Substitutions in a minibinder against a Desulfofundulus IrrE-like protein

The target was the IrrE N-terminal-like domain-containing protein from Desulfofundulus.

Target sequence: MMFDRILKTVKSLIEKHGLLHPREMAERCGLLVLEIPYRRLHGISFFFAGLRVIAVDSSLPPYRKNGTLFHEITHQILHPGMTRFFIETIPTKRPARYELEADLGGLIYALMWDKQGFEDSGYNVYRFAELYGFCRAAADLVISNLETRGSELLRIMGYEVPNPEDWVP

Starting binder: MTFDELWKFYLKNKKSGDASRYRSIKYYVVRSFVRYIFEEFDLLDDDSDEAIEELVEELLKYI

All structures and effects described here were predicted by computation, not measured.

After E40→P and L59→F, predicted affinity was far lower than that of the starting binder, which remained the reference. Binder L59, in helix 3, had rested against target L34 and F46, while E40, in helix 2, only grazed the target. The variant could not be placed reliably. Proline may have distorted helix 2, or phenylalanine crowded the interface.

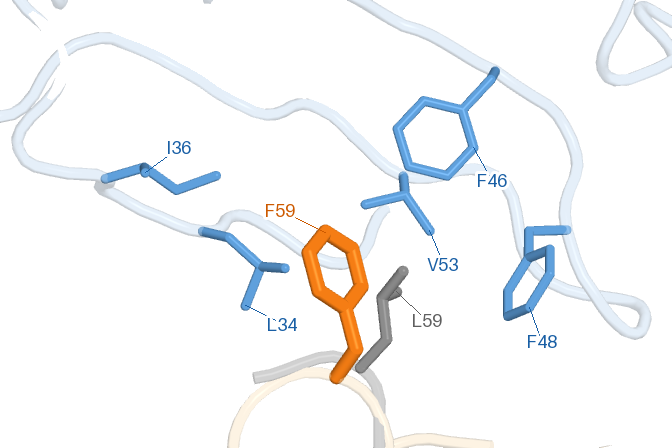
L59→F beside target L34, F46 and F48, with the old side chain gray, the new one orange and target residues blue. Only one of the repeated predictions is pictured each time, with dashes for its possible hydrogen bonds; the text counts only contacts that most of the models share.

In silico, F33→I with L59→E lowered affinity sharply, leaving no trustworthy binding arrangement. Binder F33, in helix 2, had lain against target F46, F48 and I87. Losing its ring and bringing a charge to the hydrophobic surface under binder position 59 were both plausible causes.

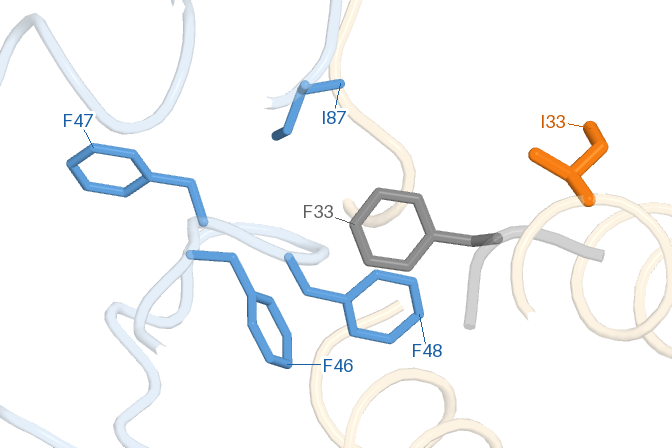
F33→I near target F46, F48 and I87, with the variant overlaid on the reference pose.

Under E39→Q and D42→S, predicted affinity hardly moved, and the reference stood. Binder position 39 had no consistent contact either way. Loop position 42 kept its backbone hydrogen bond to target R40, and binder L43 gained one to that residue. A bond made through the backbone presumably had little need of the aspartate side chain.

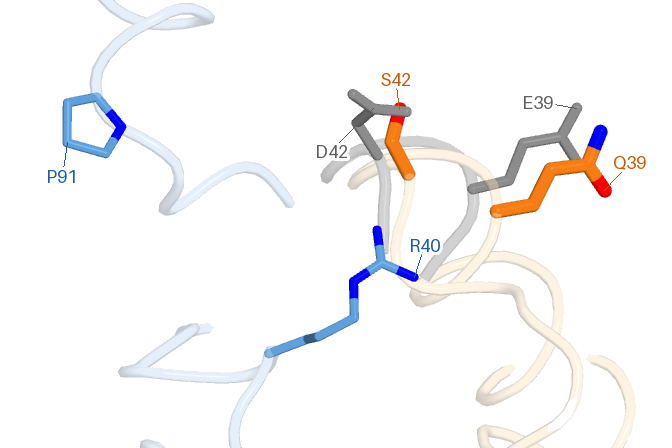
D42→S and E39→Q with target R40 and P91.

What L55→Y and Y62→G did to modelled binding was weaken it greatly. In helix 3, binder L55 had nestled against target L34, I36 and F46, and Y62 had covered target L32. The variant's position was uncertain. Tyrosine may have been too bulky at 55, while glycine removed a side chain and tends to loosen helices.

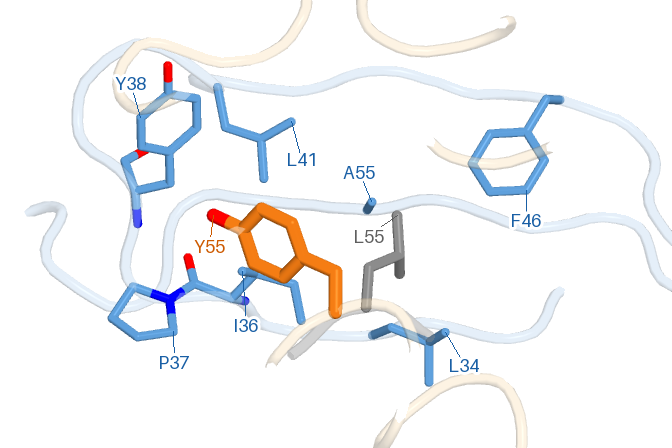
L55→Y among target L34, I36 and F46, with the variant overlaid on the reference pose.

Compared with the reference, F41→L and E54→D produced roughly equivalent predicted binding and were not kept. At binder position 41, leucine still met target I44 but exchanged target F86 for F85 and I87. Binder D54 touched target I36 as glutamate had, although binder L55 lost target L34. The shorter side chains apparently sufficed.

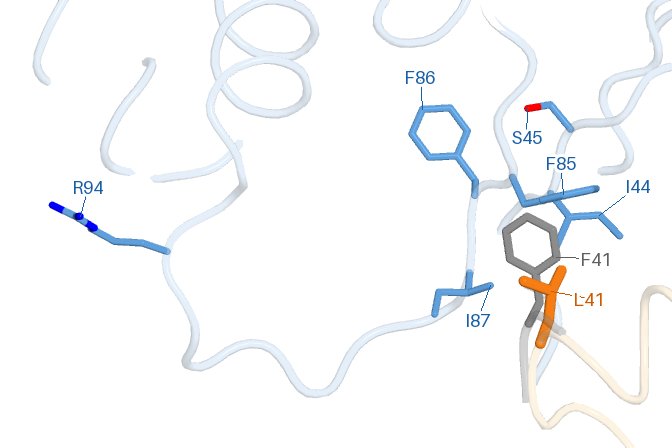
F41→L near target I44, F85, F86 and I87.

After Y36→A, computed affinity was about the same, so tyrosine stayed. Binder Y36, in helix 2, had leaned on target I87 and hydrogen-bonded to its backbone. Alanine touched target I90 instead, and binder L43 gained a backbone hydrogen bond to target R40. The tyrosine's bond was either worth little or compensated for.

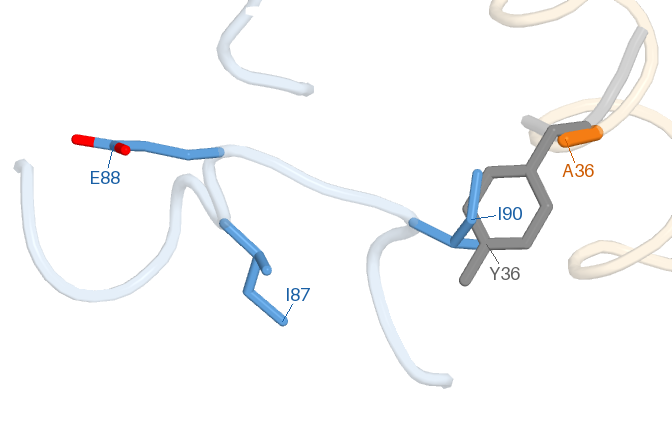
Y36→A with target I87, E88 and I90.

In silico, F33→L with Y62→I reduced affinity steeply, and no dependable complex emerged. Both substitutions kept hydrophobic character but removed binder rings, one from target F46, F48 and I87, the other from target L32. Each position had now figured in two large losses, suggesting that aromatic shape mattered, though neither was changed alone.

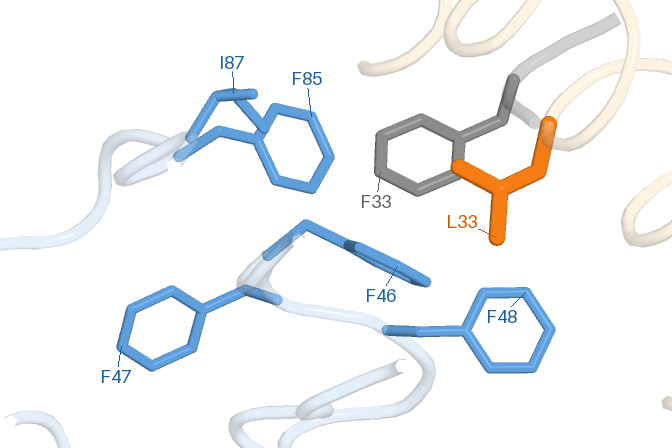
F33→L beside target F46, F48 and I87.

Under E39→D and E54→Q, predicted affinity stayed about level, and neither was adopted. Binder position 39 still had no lasting contact. Binder Q54 retained target I36 and also reached P37. Those nonpolar neighbors offer no counter-charge, which may explain why the acid was dispensable.

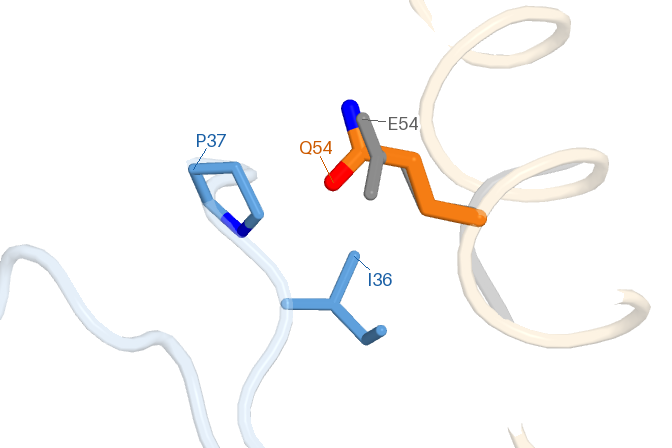
E54→Q next to target I36 and P37.

The effect of F38→E and E58→R was to weaken modelled binding severely, leaving the binder's placement in doubt. Binder F38, in helix 2, had packed against target Y38, and binder E58, in helix 3, against target L34. Trading a ring for a charge could have been costly, as could placing a long, positive arginine by the leucine.

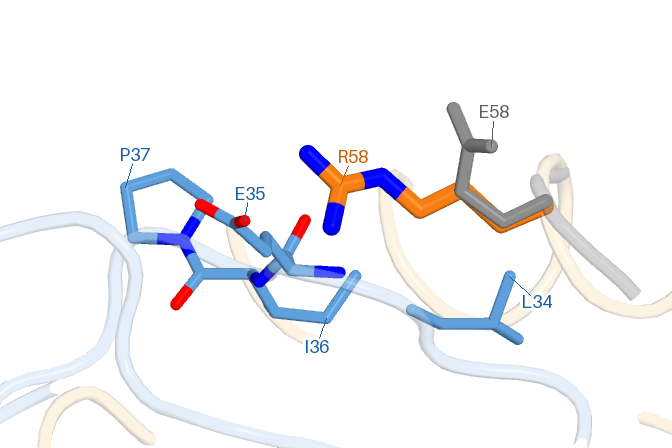
E58→R near target L34, E35 and I36, with the variant overlaid on the reference pose.

Set against the reference, D45→S and E58→L produced tighter predicted binding, and this variant became the new reference. In the binder's loop, S45 gave up the aspartate's salt bridge to target R40 but still touched that residue and hydrogen-bonded to target Y38. Binder L58 met target L34, as glutamate had. Leucine against leucine seemed the better chemical match, but the credit belonged to the pair.

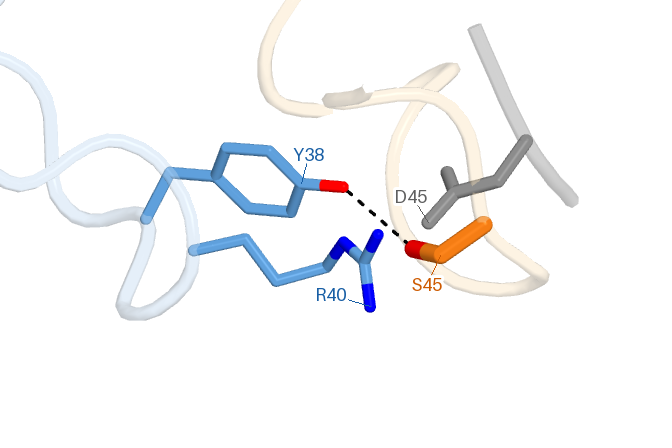
D45→S with target Y38 and R40.

After L44→Q and S48→F, predicted affinity was lower, and both were dropped. Binder Q44 formed a backbone hydrogen bond to target R40, which leucine had only brushed in the reference. Binder S48, early in helix 3, had sat against target Y38; phenylalanine scarcely reached it, and binder D47 made contact instead. The large ring may have fitted this corner poorly.

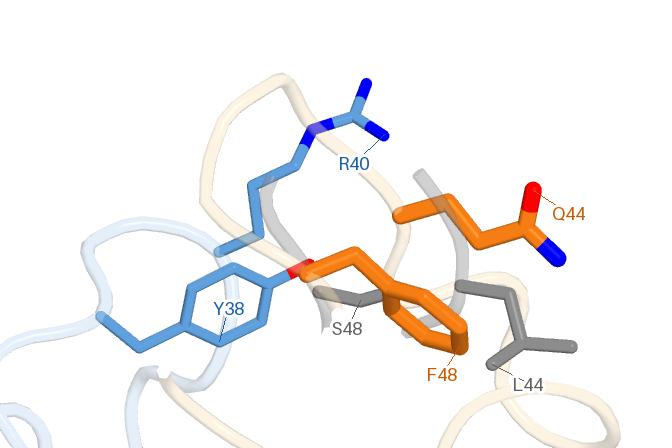
L44→Q and S48→F near target Y38 and R40.

In silico, V29→I with V30→T raised affinity, and both were carried into the reference. In helix 2, binder V29 had only skimmed target F48, whereas the longer isoleucine packed against it. Binder T30, similar in shape to valine, preserved its own contact with that ring. Fuller coverage of target F48 was a likely explanation, although the substitutions were not separated.

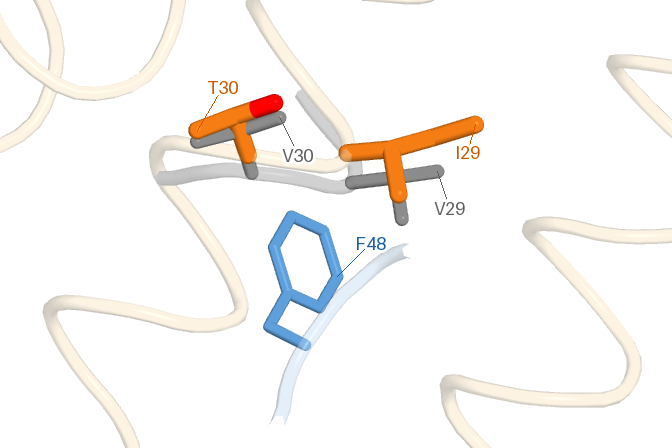
V29→I and V30→T around target F48.

Under Y22→A, predicted affinity moved upward, and the reference was updated again. Neither side chain at this helix 2 position of the binder touched the target consistently, so contacts did not explain the gain. Alanine's preference for helices might have contributed.

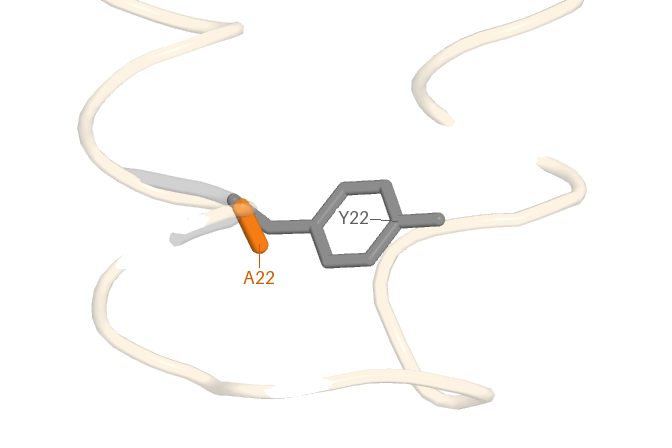
Y22→A, with no target residue close enough to be drawn.

What F41→L did to modelled binding was leave it essentially as it was, so phenylalanine remained. In the current reference, binder F41 lay against target I44 and P91, and leucine kept only I44. Made alone, the substitution supported the idea that this position did not need a ring.

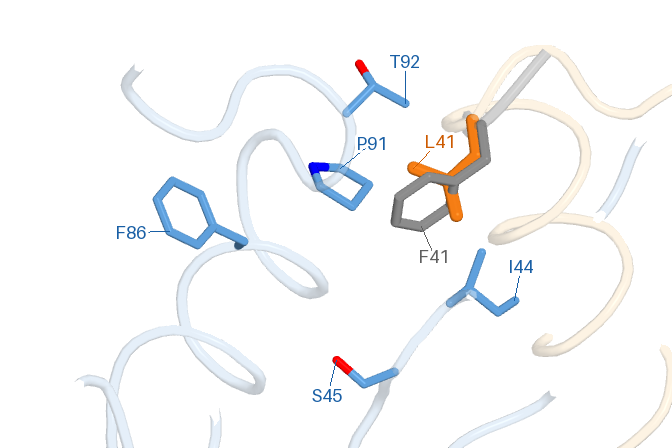
F41→L near target I44 and P91.

Relative to the reference, L59→I produced comparable predicted binding and was not retained. Binder position 59 held on to target F46 while swapping target L34 for F48. Unlike the phenylalanine and glutamate tried earlier in pairs, isoleucine preserved both size and hydrophobicity, probably why it was tolerated.

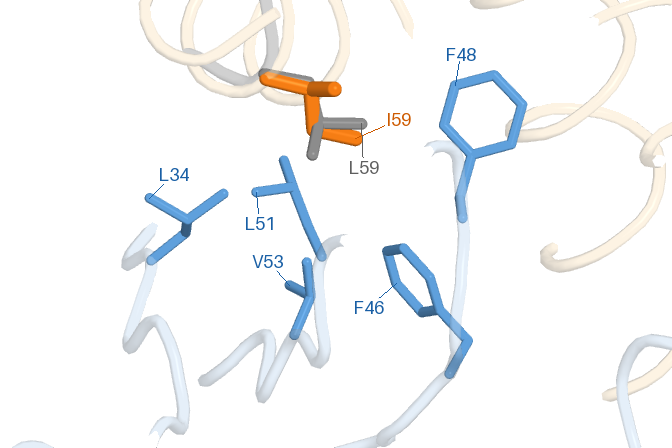
L59→I among target L34, F46 and F48.

After D4→Y and S48→F, predicted affinity was much lower, and the variant was set aside. In helix 1, binder Y4 reached target I87 and E88, where aspartate had made no regular contact. Phenylalanine at binder position 48 again only grazed target Y38. Binder W7 lost target F48, and binder L55 lost target F46, suggesting a disturbed fit. S48→F was common to two losses, but was never tried alone.

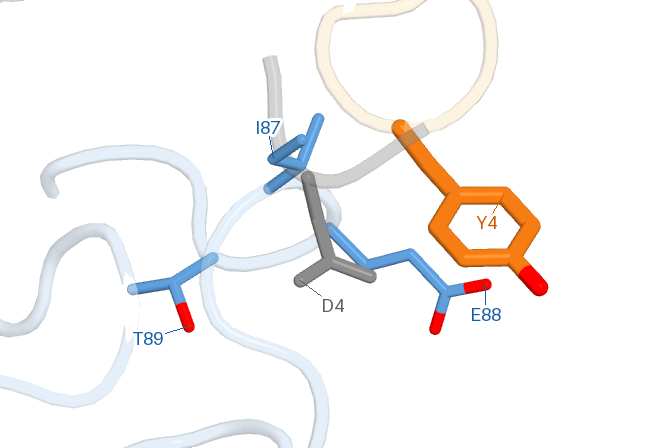
D4→Y with target I87, E88 and T89.

In silico, F41→L with E54→K left affinity about unchanged, and the reference stood. Binder L41 kept target I44 and P91. Binder K54 retained target P37 but lost I36, and binder L43 lost target I44. Even a charge reversal was tolerated at 54, suggesting that its charge mattered little.

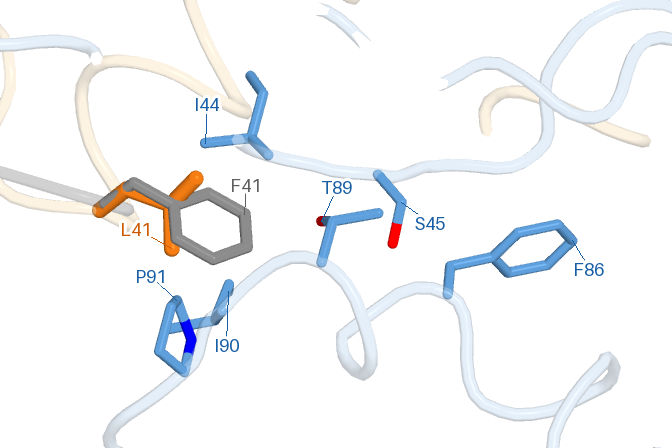
F41→L beside target I44, I90 and P91.

The best design carried Y22→A, V29→I, V30→T, D45→S and E58→L. Its predicted binding was far better than the starting binder's, and its interface was modelled with confidence.

Final binder: MTFDELWKFYLKNKKSGDASRARSIKYYITRSFVRYIFEEFDLLSDDSDEAIEELVELLLKYI

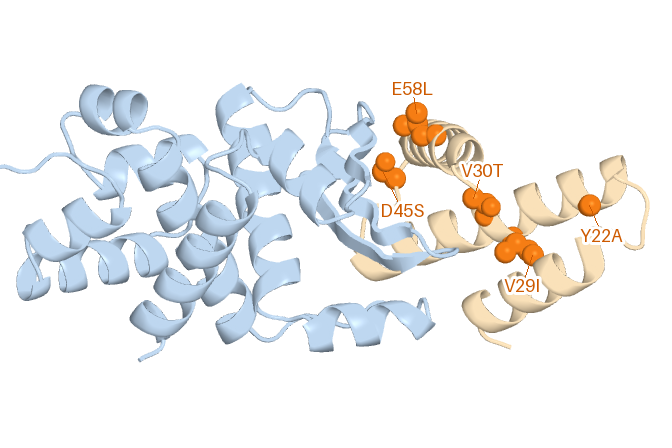
The final complex, with the target pale blue, the binder pale orange and side chains that differ from the start as orange spheres.

The predictions favored close hydrophobic coverage of the target's strands, especially L32, L34, I36, F46 and F48. On the binder, that meant aromatic F33 and Y62, leucine at 55 and 58, and leucine or isoleucine at 59. Binder W7, I29, T30 and I63 joined F33 around target F48. Most of these preferences came from paired substitutions or from contacts alone, so they remained inferences.

At the target loop bearing Y38 and R40, the favored arrangement was binder F38 against the tyrosine, backbone hydrogen bonds from binder positions 42 and 43, and small serines at 45 and 48. A salt bridge to target R40 appeared unnecessary. Binder positions 36, 39, 41, 42 and 54 tolerated the changes tried, and alanine was preferred to tyrosine at 22, away from the interface.

The predictions disfavored variants that removed the binder's rings at 33, 38 or 62, put larger rings at 48, 55 or 59, introduced glutamate at 59 or arginine at 58, or placed proline at 40 in helix 2.